# Design review: a minibinder against a UBC core domain

The target was a UBC core domain-containing protein from Protostomia, and the sequence used may represent only one domain of it. Its site comprised a helix near the C-terminus, a neighbouring set of strands and the adjoining loops.

Target sequence: MAQPTSSALRALALEYKSLLDEPVEGFRVKLVNDDNLFEWEVAIFGPPDTLYQGGYFKAHMKFPPDYPYSPPSIRFLTKVWHPNVYENGDLCISILHPPVDDPQSGELPCERWNPTQNVRTILLSVISLLNEPNTFSPANVDASVMYRRWRDSRGKDKEYENIIRSDPTSKLSKYVSVTYTQL

Starting binder, 92 residues: SKKAKGMSWQEIIELMKRIIAQYKRTGDEKYLEELIEIFDDYGALVLERLIEAVKKGEKNAKENLVFFVQAAELLIDFHYRQRRRAEGRLRQ

Structure prediction before any mutation:
């Protein structure tokens, strides 16, 4: 495995500082370990006017040693029922896909990773994906089926909505989300 | 939790602080289970009172609200650690 470059360390240090000083709405970041800029913990508060409103989600971002030339990965540690999130929590989102690894994906090259992307643009893309799942090649087929039924029924089919809100920690998550808006 | 019975909401916050301090000192997850019981019994009441205290500008209200949120986050993390442990045992 390649050693981290000084440019990767510098880029991540600047981005981390920026996100602490000016957070993306609905997200908070911290390092998993204070001495490792290559592993971040991201708190995600369910966006308003979505089925995830009131939710609290936690993910780990792992950065490659040649960041930003290769994309990071994101894995949810809390339950996220979504067509583009694998059962193990891995997030499948085009912005994190290498530009040449899957020519059969149906993804436009401009939608894939490029070195001008950063954590801020990744987090904004995550919000967009929560609101508009990609059903073309779902990571979770069952969630995709449920989502399409919810969408096509204009919300009358409640199965997708109910599963999203059935997490055993949902009461605790609401406490965190409500408090976030007060601080 | 039987320890919190008859306590004011402010006393419950101080109890929660003591429980978390014991958890941090010992690593014993029994304290997190005790904290879950307090959240089940009193969490909604305590949060309501904390929000009111912040709106009134009471001393330490914001700090206590931050603490309450951190305690809830700790319990969410605890839940998912236990889920992953159970998952690992099934795959072994």
């Amino acid at each position: 495995m390649a050693q981290p470059t000084s440019s990767a360390l510098r880029a991540l240090a600047l981005e981390y500082k920026s996100l602490l000083d000016e957070p993306v709405e609905g997200f908070r970041v911290k390092l998993v370990n204070d001495d490792n800029l290559f592993e971040w913990e991201v708190a995600i508060f369910g966006p308003p006017d979505t089925l995830y409103q009131g939710g609290y989600f936690k993910a780990h971002m792992k950065f490659p040693p040649d960041y930003p030339y290769s994309p990071p990965s994101i894995r949810f540690l809390t339950k996220v029922w979504h067509p583009n999130v694998y059962e193990n929590g891995d997030l499948c989102i085009s912005i994190l896909h290498p530009p040449v690894d899957d020519p059969q994906s149906g993804e436009l090259p401009c939608e894939r990773w490029n070195p001008t992307q950063n954590v801020r643009t990744i987090l904004l893309s995550v919000i967009s994906l929560l609101n508009e799942p990609n059903t073309f090649s779902p990571a979770n087929v069952d969630a995709s089926v449920m989502y399409r039924r919810w969408r096509d029924s204009r919300g009358k089919d409640k199965e997708y909505e109910n599963i999203i809100r059935s997490d055993p920690t949902s009461k605790l998550s609401k406490y965190v989300s409500v408090t976030y808006t007060q601080l | 939790s039987k320890k919190a019975k008859g306590m004011s909401w402010q006393e419950i916050i101080e109890l929660m602080k003591r429980i978390i301090a014991q958890y941090k000192r010992t690593g014993d997850e029994k304290y997190l289970e005790e904290l879950i019981e307090i959240f089940d019994d009193y969490g909604a009441l305590v949060l309501e009172r904390l929000i009111e205290a912040v709106k009134k500008g009471e001393k330490n209200a914001k700090e206590n609200l931050v603490f309450f949120v951190q305690a809830a986050e700790l319990l969410i993390d605890f839940h998912y650690r236990q889920r992953r442990r159970a998952e690992g045992r099934l795959r072994q």

Binder helices 2 and 3 lay against the target helix bearing Leu172, Tyr175, Val176 and Thr179, and helix 3 continued past the target's Tyr56 and Lys58 to the loop around Leu77. Each round altered the template, meaning the best design up to that point. All structures and binding effects described here were predicted by computation, and none was measured.

## The loop around Leu77 and the target helix

Round 1 made the substitution Tyr80→Ile in binder helix 3. The tyrosine had rested against target Leu77, Thr78 and Lys79, with hydrogen bonds to Asp167 and the Lys79 backbone. The prediction was that this variant, if tested, should come out ahead of the template. Isoleucine kept the packing against Leu77 and Thr78 but gave up the hydrogen bonds, suggesting that a compact nonpolar group served this loop well enough without them. Ile80 was carried forward.

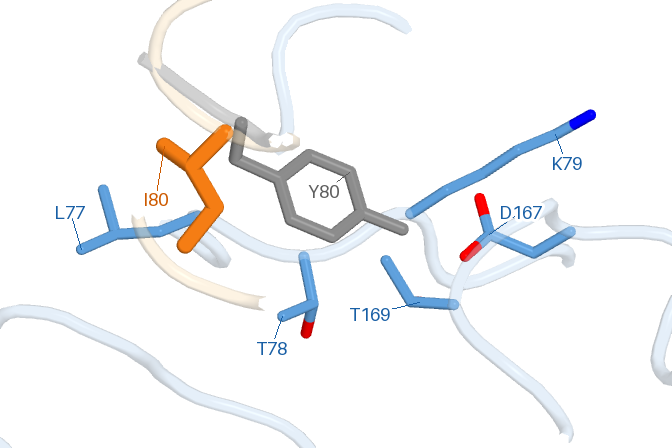
Binder Tyr80→Ile, with the old side chain in gray, the new one in orange, and target Leu77, Thr78, Lys79 and Asp167 in blue. Throughout, dashed lines are the polar contacts of just the one model drawn; the text follows the consensus of the predictions, so the two can differ.

Round 2 combined Val69→Tyr and Arg83→Ile in helix 3. The valine had packed against target Val176 and Thr179, while the arginine only grazed Leu77, Thr78, Lys79 and Glu87. Much weaker binding was computed for the pair. No reliable bound arrangement emerged. A tyrosine ring may have been too large to fit against the target helix, but its effect could not be separated from the loss of the arginine.

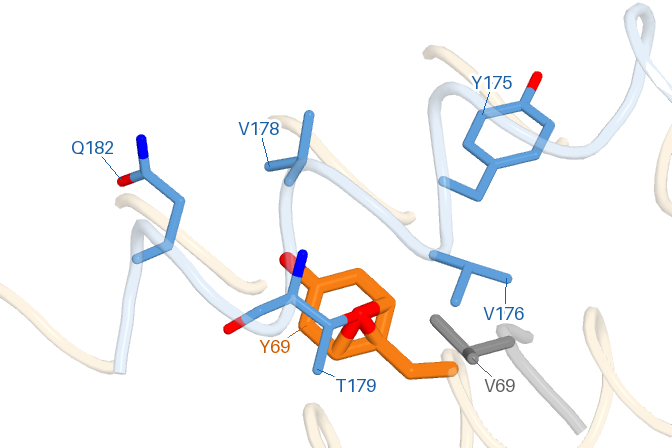
Binder Val69→Tyr beside target Tyr175, Val176, Val178, Thr179 and Gln182.

Round 3 tried Ala72→Leu, at a helix 3 position whose methyl group sat against target Tyr175. With the template as the baseline, the substitution sharply lowered predicted affinity. The complex could not be modelled with confidence. The likely reason was that the helices approached too closely here to admit a leucine.

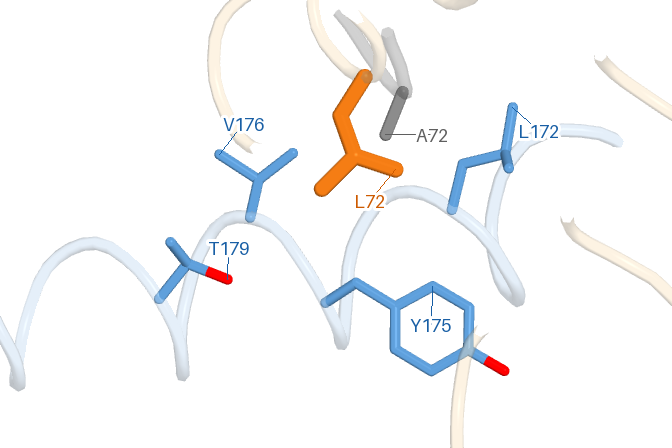
Binder Ala72→Leu with target Leu172, Tyr175, Val176 and Thr179.

## The basic residues of the strands

Round 4 reversed a charge late in helix 3 with Arg84→Glu. In the template, the arginine made only glancing contact with target Arg75 and Leu77. Given this substitution, the variant was expected to surpass the template in binding. The glutamate formed a salt bridge with Arg75, and binder Ile80 gained packing against target Lys58. Offering a negative partner to a positive target residue plausibly explained the gain, and Glu84 joined the template.

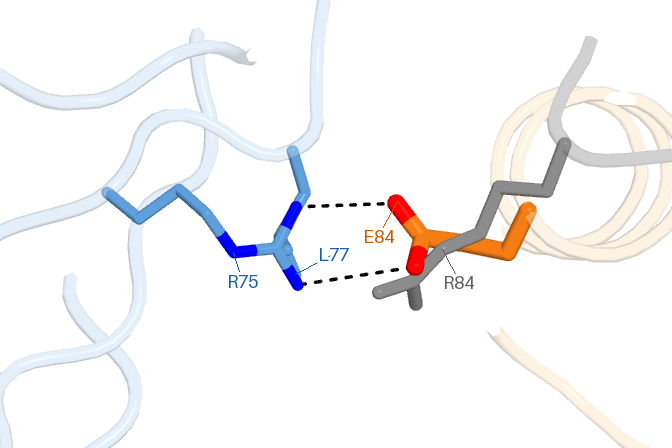
Binder Arg84→Glu near target Arg75 and Leu77.

Round 5 introduced Asp77→Pro in helix 3, where the aspartate had formed a salt bridge with target Lys58. Modelled binding by the variant trailed far behind that of the template. The proline lay against target Tyr56 and the binder shifted. Although some contacts formed elsewhere, binder Ile80 lost its hold on target Lys58, Leu77 and Thr78. Proline has neither a charge nor a backbone amide hydrogen, so it probably distorted the helix as well as removing the bridge.

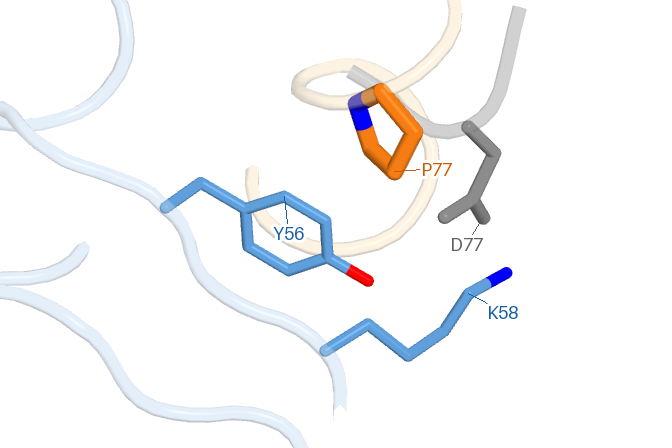
Binder Asp77→Pro with target Tyr56 and Lys58.

Round 6 made Glu84→Tyr, replacing the binder's salt-bridge partner for target Arg75. If put to the test, this variant was predicted to finish behind the template. The ring settled against target Leu77, but the bridge was gone, and binder Val69 lost contact with target Thr179. Nonpolar packing apparently did not repay the lost charge pair, so Glu84 stayed.

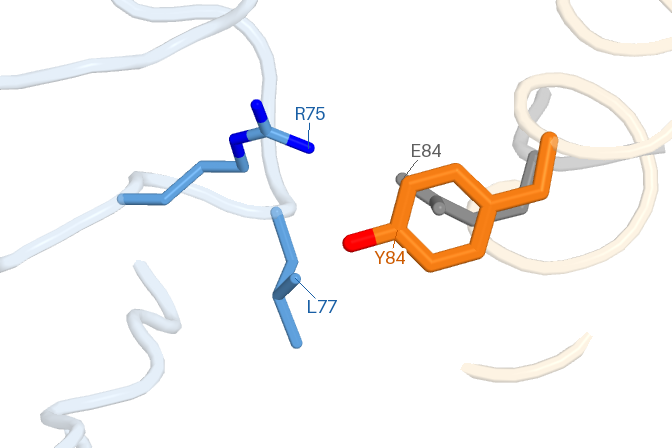
Binder Glu84→Tyr near target Arg75 and Leu77.

## Along the target helix

Round 7 paired Asp40→Tyr with Gly43→Met in binder helix 2. The aspartate had just brushed target Lys171, and the glycine had done the same to Tyr175. The calculation gave far weaker binding to the target. It yielded no trustworthy placement of the binder. Added bulk near the target helix or the loss of an acid near Lys171 could have been responsible, but neither substitution was examined alone.

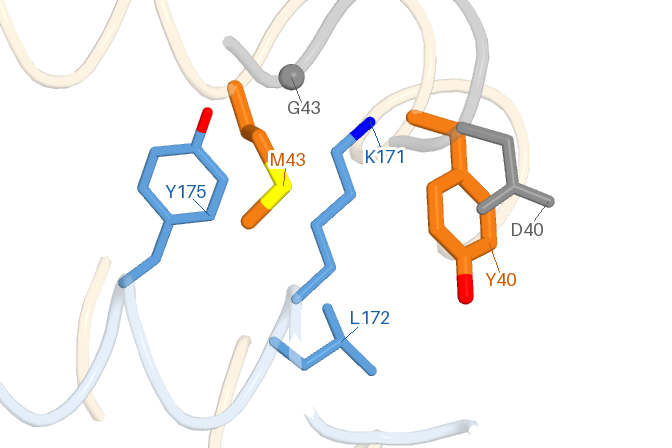
Binder Asp40→Tyr and Gly43→Met with target Lys171, Leu172 and Tyr175.

Round 8 made Leu75→Phe in helix 3, where the leucine had packed against target Leu172. Relative to the template, the substitution greatly reduced computed affinity. Phenylalanine still touched Leu172, and binder His79 and Arg83 gained contacts with target Pro168 and the Phe76 backbone, respectively. However, binder Phe39 parted from Leu172, and binder Val69 from target Val176 and Thr179. The larger ring seemed to keep its own contact at the expense of packing along the helix.

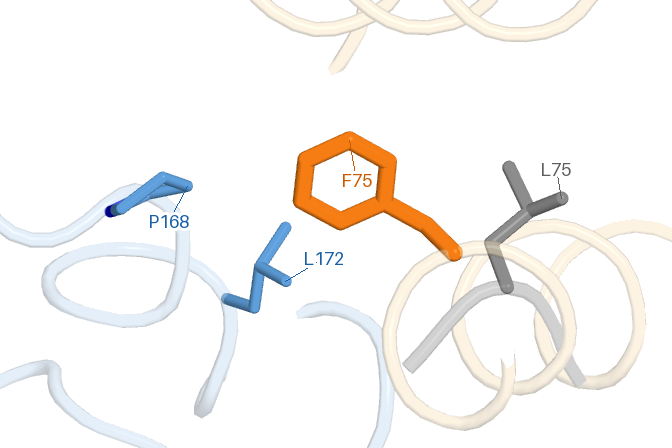
Binder Leu75→Phe beside target Pro168 and Leu172.

Round 9 combined Ile51→Leu in helix 2 with Val69→Gly in helix 3. In the template, the isoleucine had no consistent target contact, and the valine lay against target Val176 and Thr179. Given both substitutions, the variant was expected to bind far better than the template. Leu51 packed against target Val178 and Gln182, while Gly69 hardly met the target. Binder Leu65 traded target Val178 for Thr179 and Gln182, and binder Val66 reached target Leu183.

Removing the valine side chain may have let the helices settle together, and leucine may have had a better shape for reaching the target from position 51. Neither could take the credit alone, and both were carried forward.

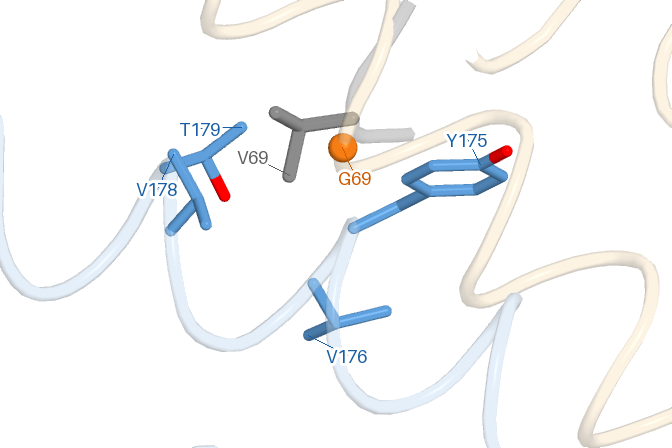
Binder Val69→Gly facing target Tyr175, Val176, Val178 and Thr179.

## Where the helix meets the strands

Round 10 tried Glu73→Phe in helix 3. The glutamate had formed salt bridges with target Arg28 and Lys58, and had both packed against and hydrogen-bonded to Tyr56. Predicted binding by the variant fell far below that of the template. Phenylalanine touched target Tyr56 and Val176 but made none of the polar interactions, and binder Ile80 lost contact with Lys58. This basic patch apparently needed a charged partner more than a hydrophobic cover.

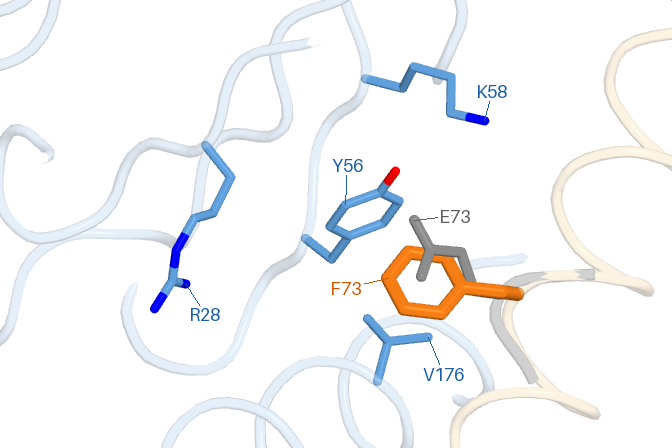
Binder Glu73→Phe among target Arg28, Tyr56, Lys58 and Val176.

Round 11 joined Glu73→Gln with Leu75→Ile, altering the same bridging glutamate and the leucine that lay against target Leu172. If tested, the pair was expected to come out far behind the template. Ile75 retained the Leu172 contact, while Gln73 packed against target Tyr56 and Val176 without the salt bridges or hydrogen bond. Since glutamine is close to glutamate in size, lost charge was a likely cause, though the β-branched isoleucine could also have contributed.

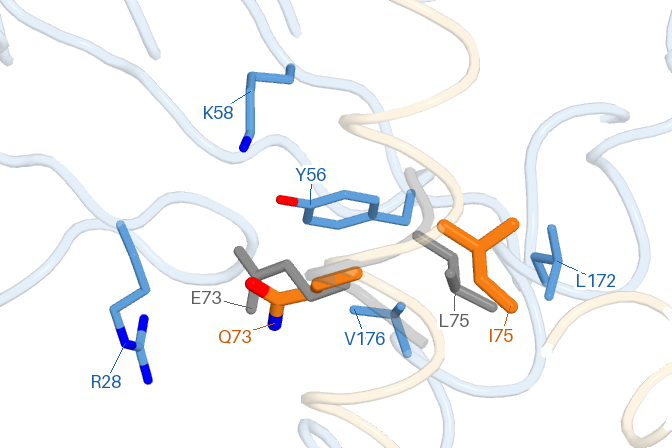
Binder Glu73→Gln and Leu75→Ile with target Arg28, Tyr56, Lys58, Leu172 and Val176.

## The surface facing binder helix 3

Round 12 made Lys62→Asp and Ala72→Glu. The lysine had rested against target Leu183, and the alanine against Tyr175. Much weaker binding was computed for this combination. No dependable model of the complex resulted. A larger, charged side chain at position 72 would plausibly have been hard to bury, but the aspartate's share of the loss remained unknown.

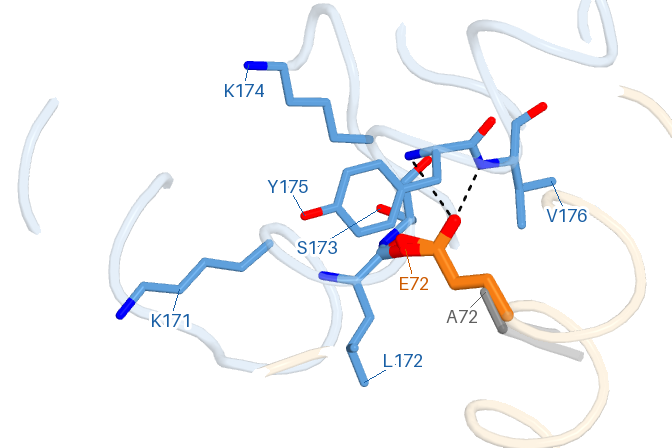
Binder Ala72→Glu beside the target segment from Lys171 to Val176.

Round 13 introduced Gly69→Leu, where the binder's glycine only skimmed target Tyr175, Val176 and Thr179. With the template as the baseline, the substitution lowered predicted affinity by a wide margin. The leucine packed against Val176 and Thr179, but binder Leu51 lost target Val178, and binder Leu65 lost target Gln182. Both contacts had appeared in round 9, which supported the idea that bulk at position 69 propped the helices apart.

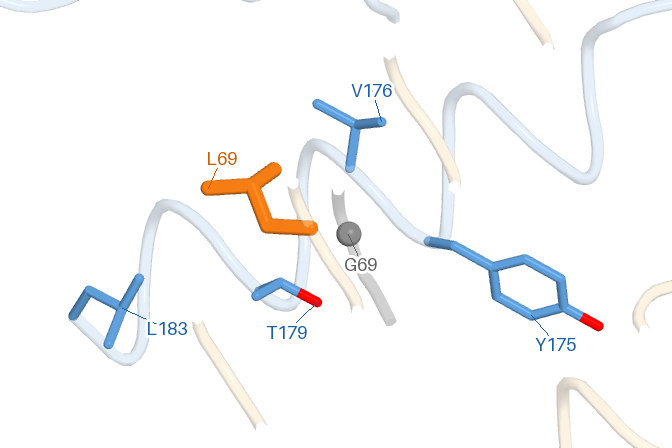
Binder Gly69→Leu facing target Tyr175, Val176, Thr179 and Leu183.

Round 14 made Glu73→Tyr, again replacing the binder's link to target Arg28, Tyr56 and Lys58. Given this substitution, the variant was expected to fall far short of the template in binding. Tyrosine lay against Tyr56, Lys58 and Val176 and hydrogen-bonded to Lys58, while binder Ile80 lost its contact with that lysine. A neutral hydrogen bond seemed a poor replacement for the salt bridges, consistent with the other uncharged residues tried here.

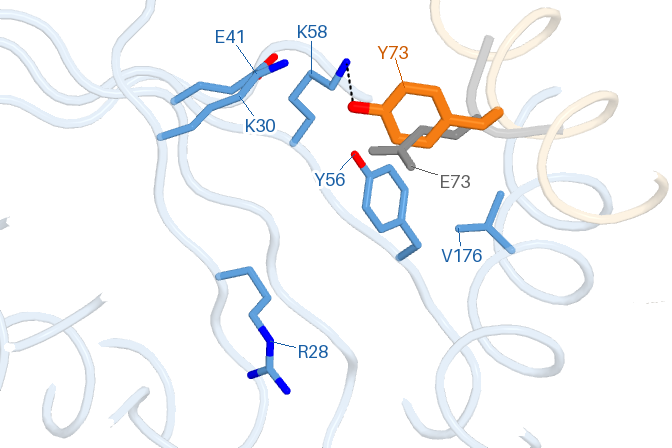
Binder Glu73→Tyr with target residues including Arg28, Tyr56, Lys58 and Val176.

Round 15 tried Ala72→Met at the binder alanine that touched target Tyr175. Modelled binding by this variant lagged far behind that of the template. Methionine still met Tyr175, but the backbone hydrogen bond from binder Ala44 to that tyrosine disappeared, as did the bridge from binder Glu73 to target Lys58. New packing elsewhere, on target Lys171 and Val176, did not compensate. Even a flexible side chain appeared too large for this space.

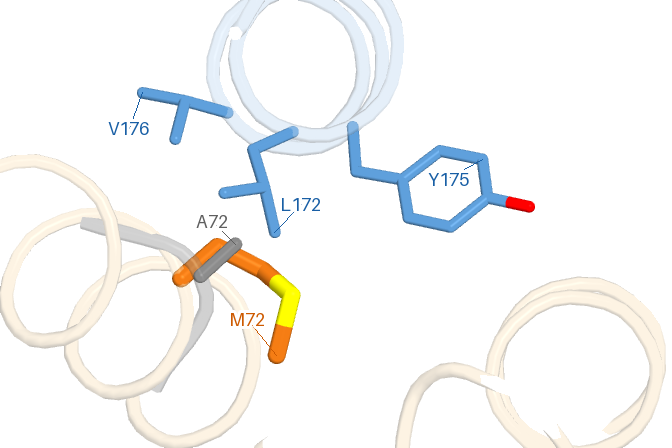
Binder Ala72→Met beside target Leu172, Tyr175 and Val176.

Round 16 made Leu65→Gln, where the binder's leucine had packed against target Thr179 and Gln182. In a test, the variant was predicted to come out behind the template. Glutamine made only faint contact with target Val178, Thr179 and Gln182, and binder Val66 separated from target Leu183. A polar amide probably fitted this end of the helix less well than a nonpolar side chain, and Leu65 was kept.

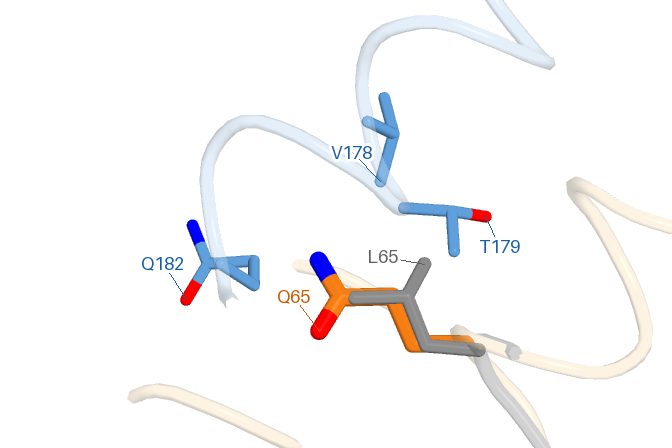
Binder Leu65→Gln near target Val178, Thr179 and Gln182.

## The interface as a whole

The best design was the round 9 variant, carrying Ile51→Leu, Val69→Gly, Tyr80→Ile and Arg84→Glu. Its predicted binding was far better than that of the starting design, and its interface was modelled with confidence.

Final sequence: SKKAKGMSWQEIIELMKRIIAQYKRTGDEKYLEELIEIFDDYGALVLERLLEAVKKGEKNAKENLVFFGQAAELLIDFHIRQRERAEGRLRQ

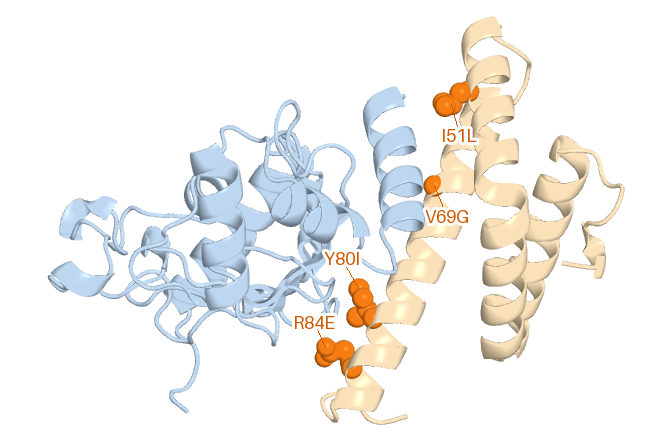
The final complex, with the target in pale blue, the binder in pale orange and the side chains that differ from the start as orange spheres.

Along the target helix, the predictions favored a close nonpolar fit. Binder Phe39, Leu47, Phe68, Leu75 and Ile76 covered target Leu172 and Tyr175, while binder Leu51, Leu65 and Val66 met the stretch from Val178 to Leu183. Between these groups, the preferred binder residues were small: alanine at 72 and glycine at 69, although glycine's advantage over valine was seen only alongside Leu51.

Across the strands, the predictions favored acids opposite the target's basic residues, with binder Glu73 facing Arg28 and Lys58, Asp77 facing Lys58, and Glu84 facing Arg75. A compact hydrophobic residue at binder position 80 suited the target's Leu77 loop. The binder changes to avoid were added bulk at 69 or 72, an aromatic ring at 75, a polar residue at 65, proline at 77, and loss of the negative charge at 73 or 84, even where the replacement offered new packing.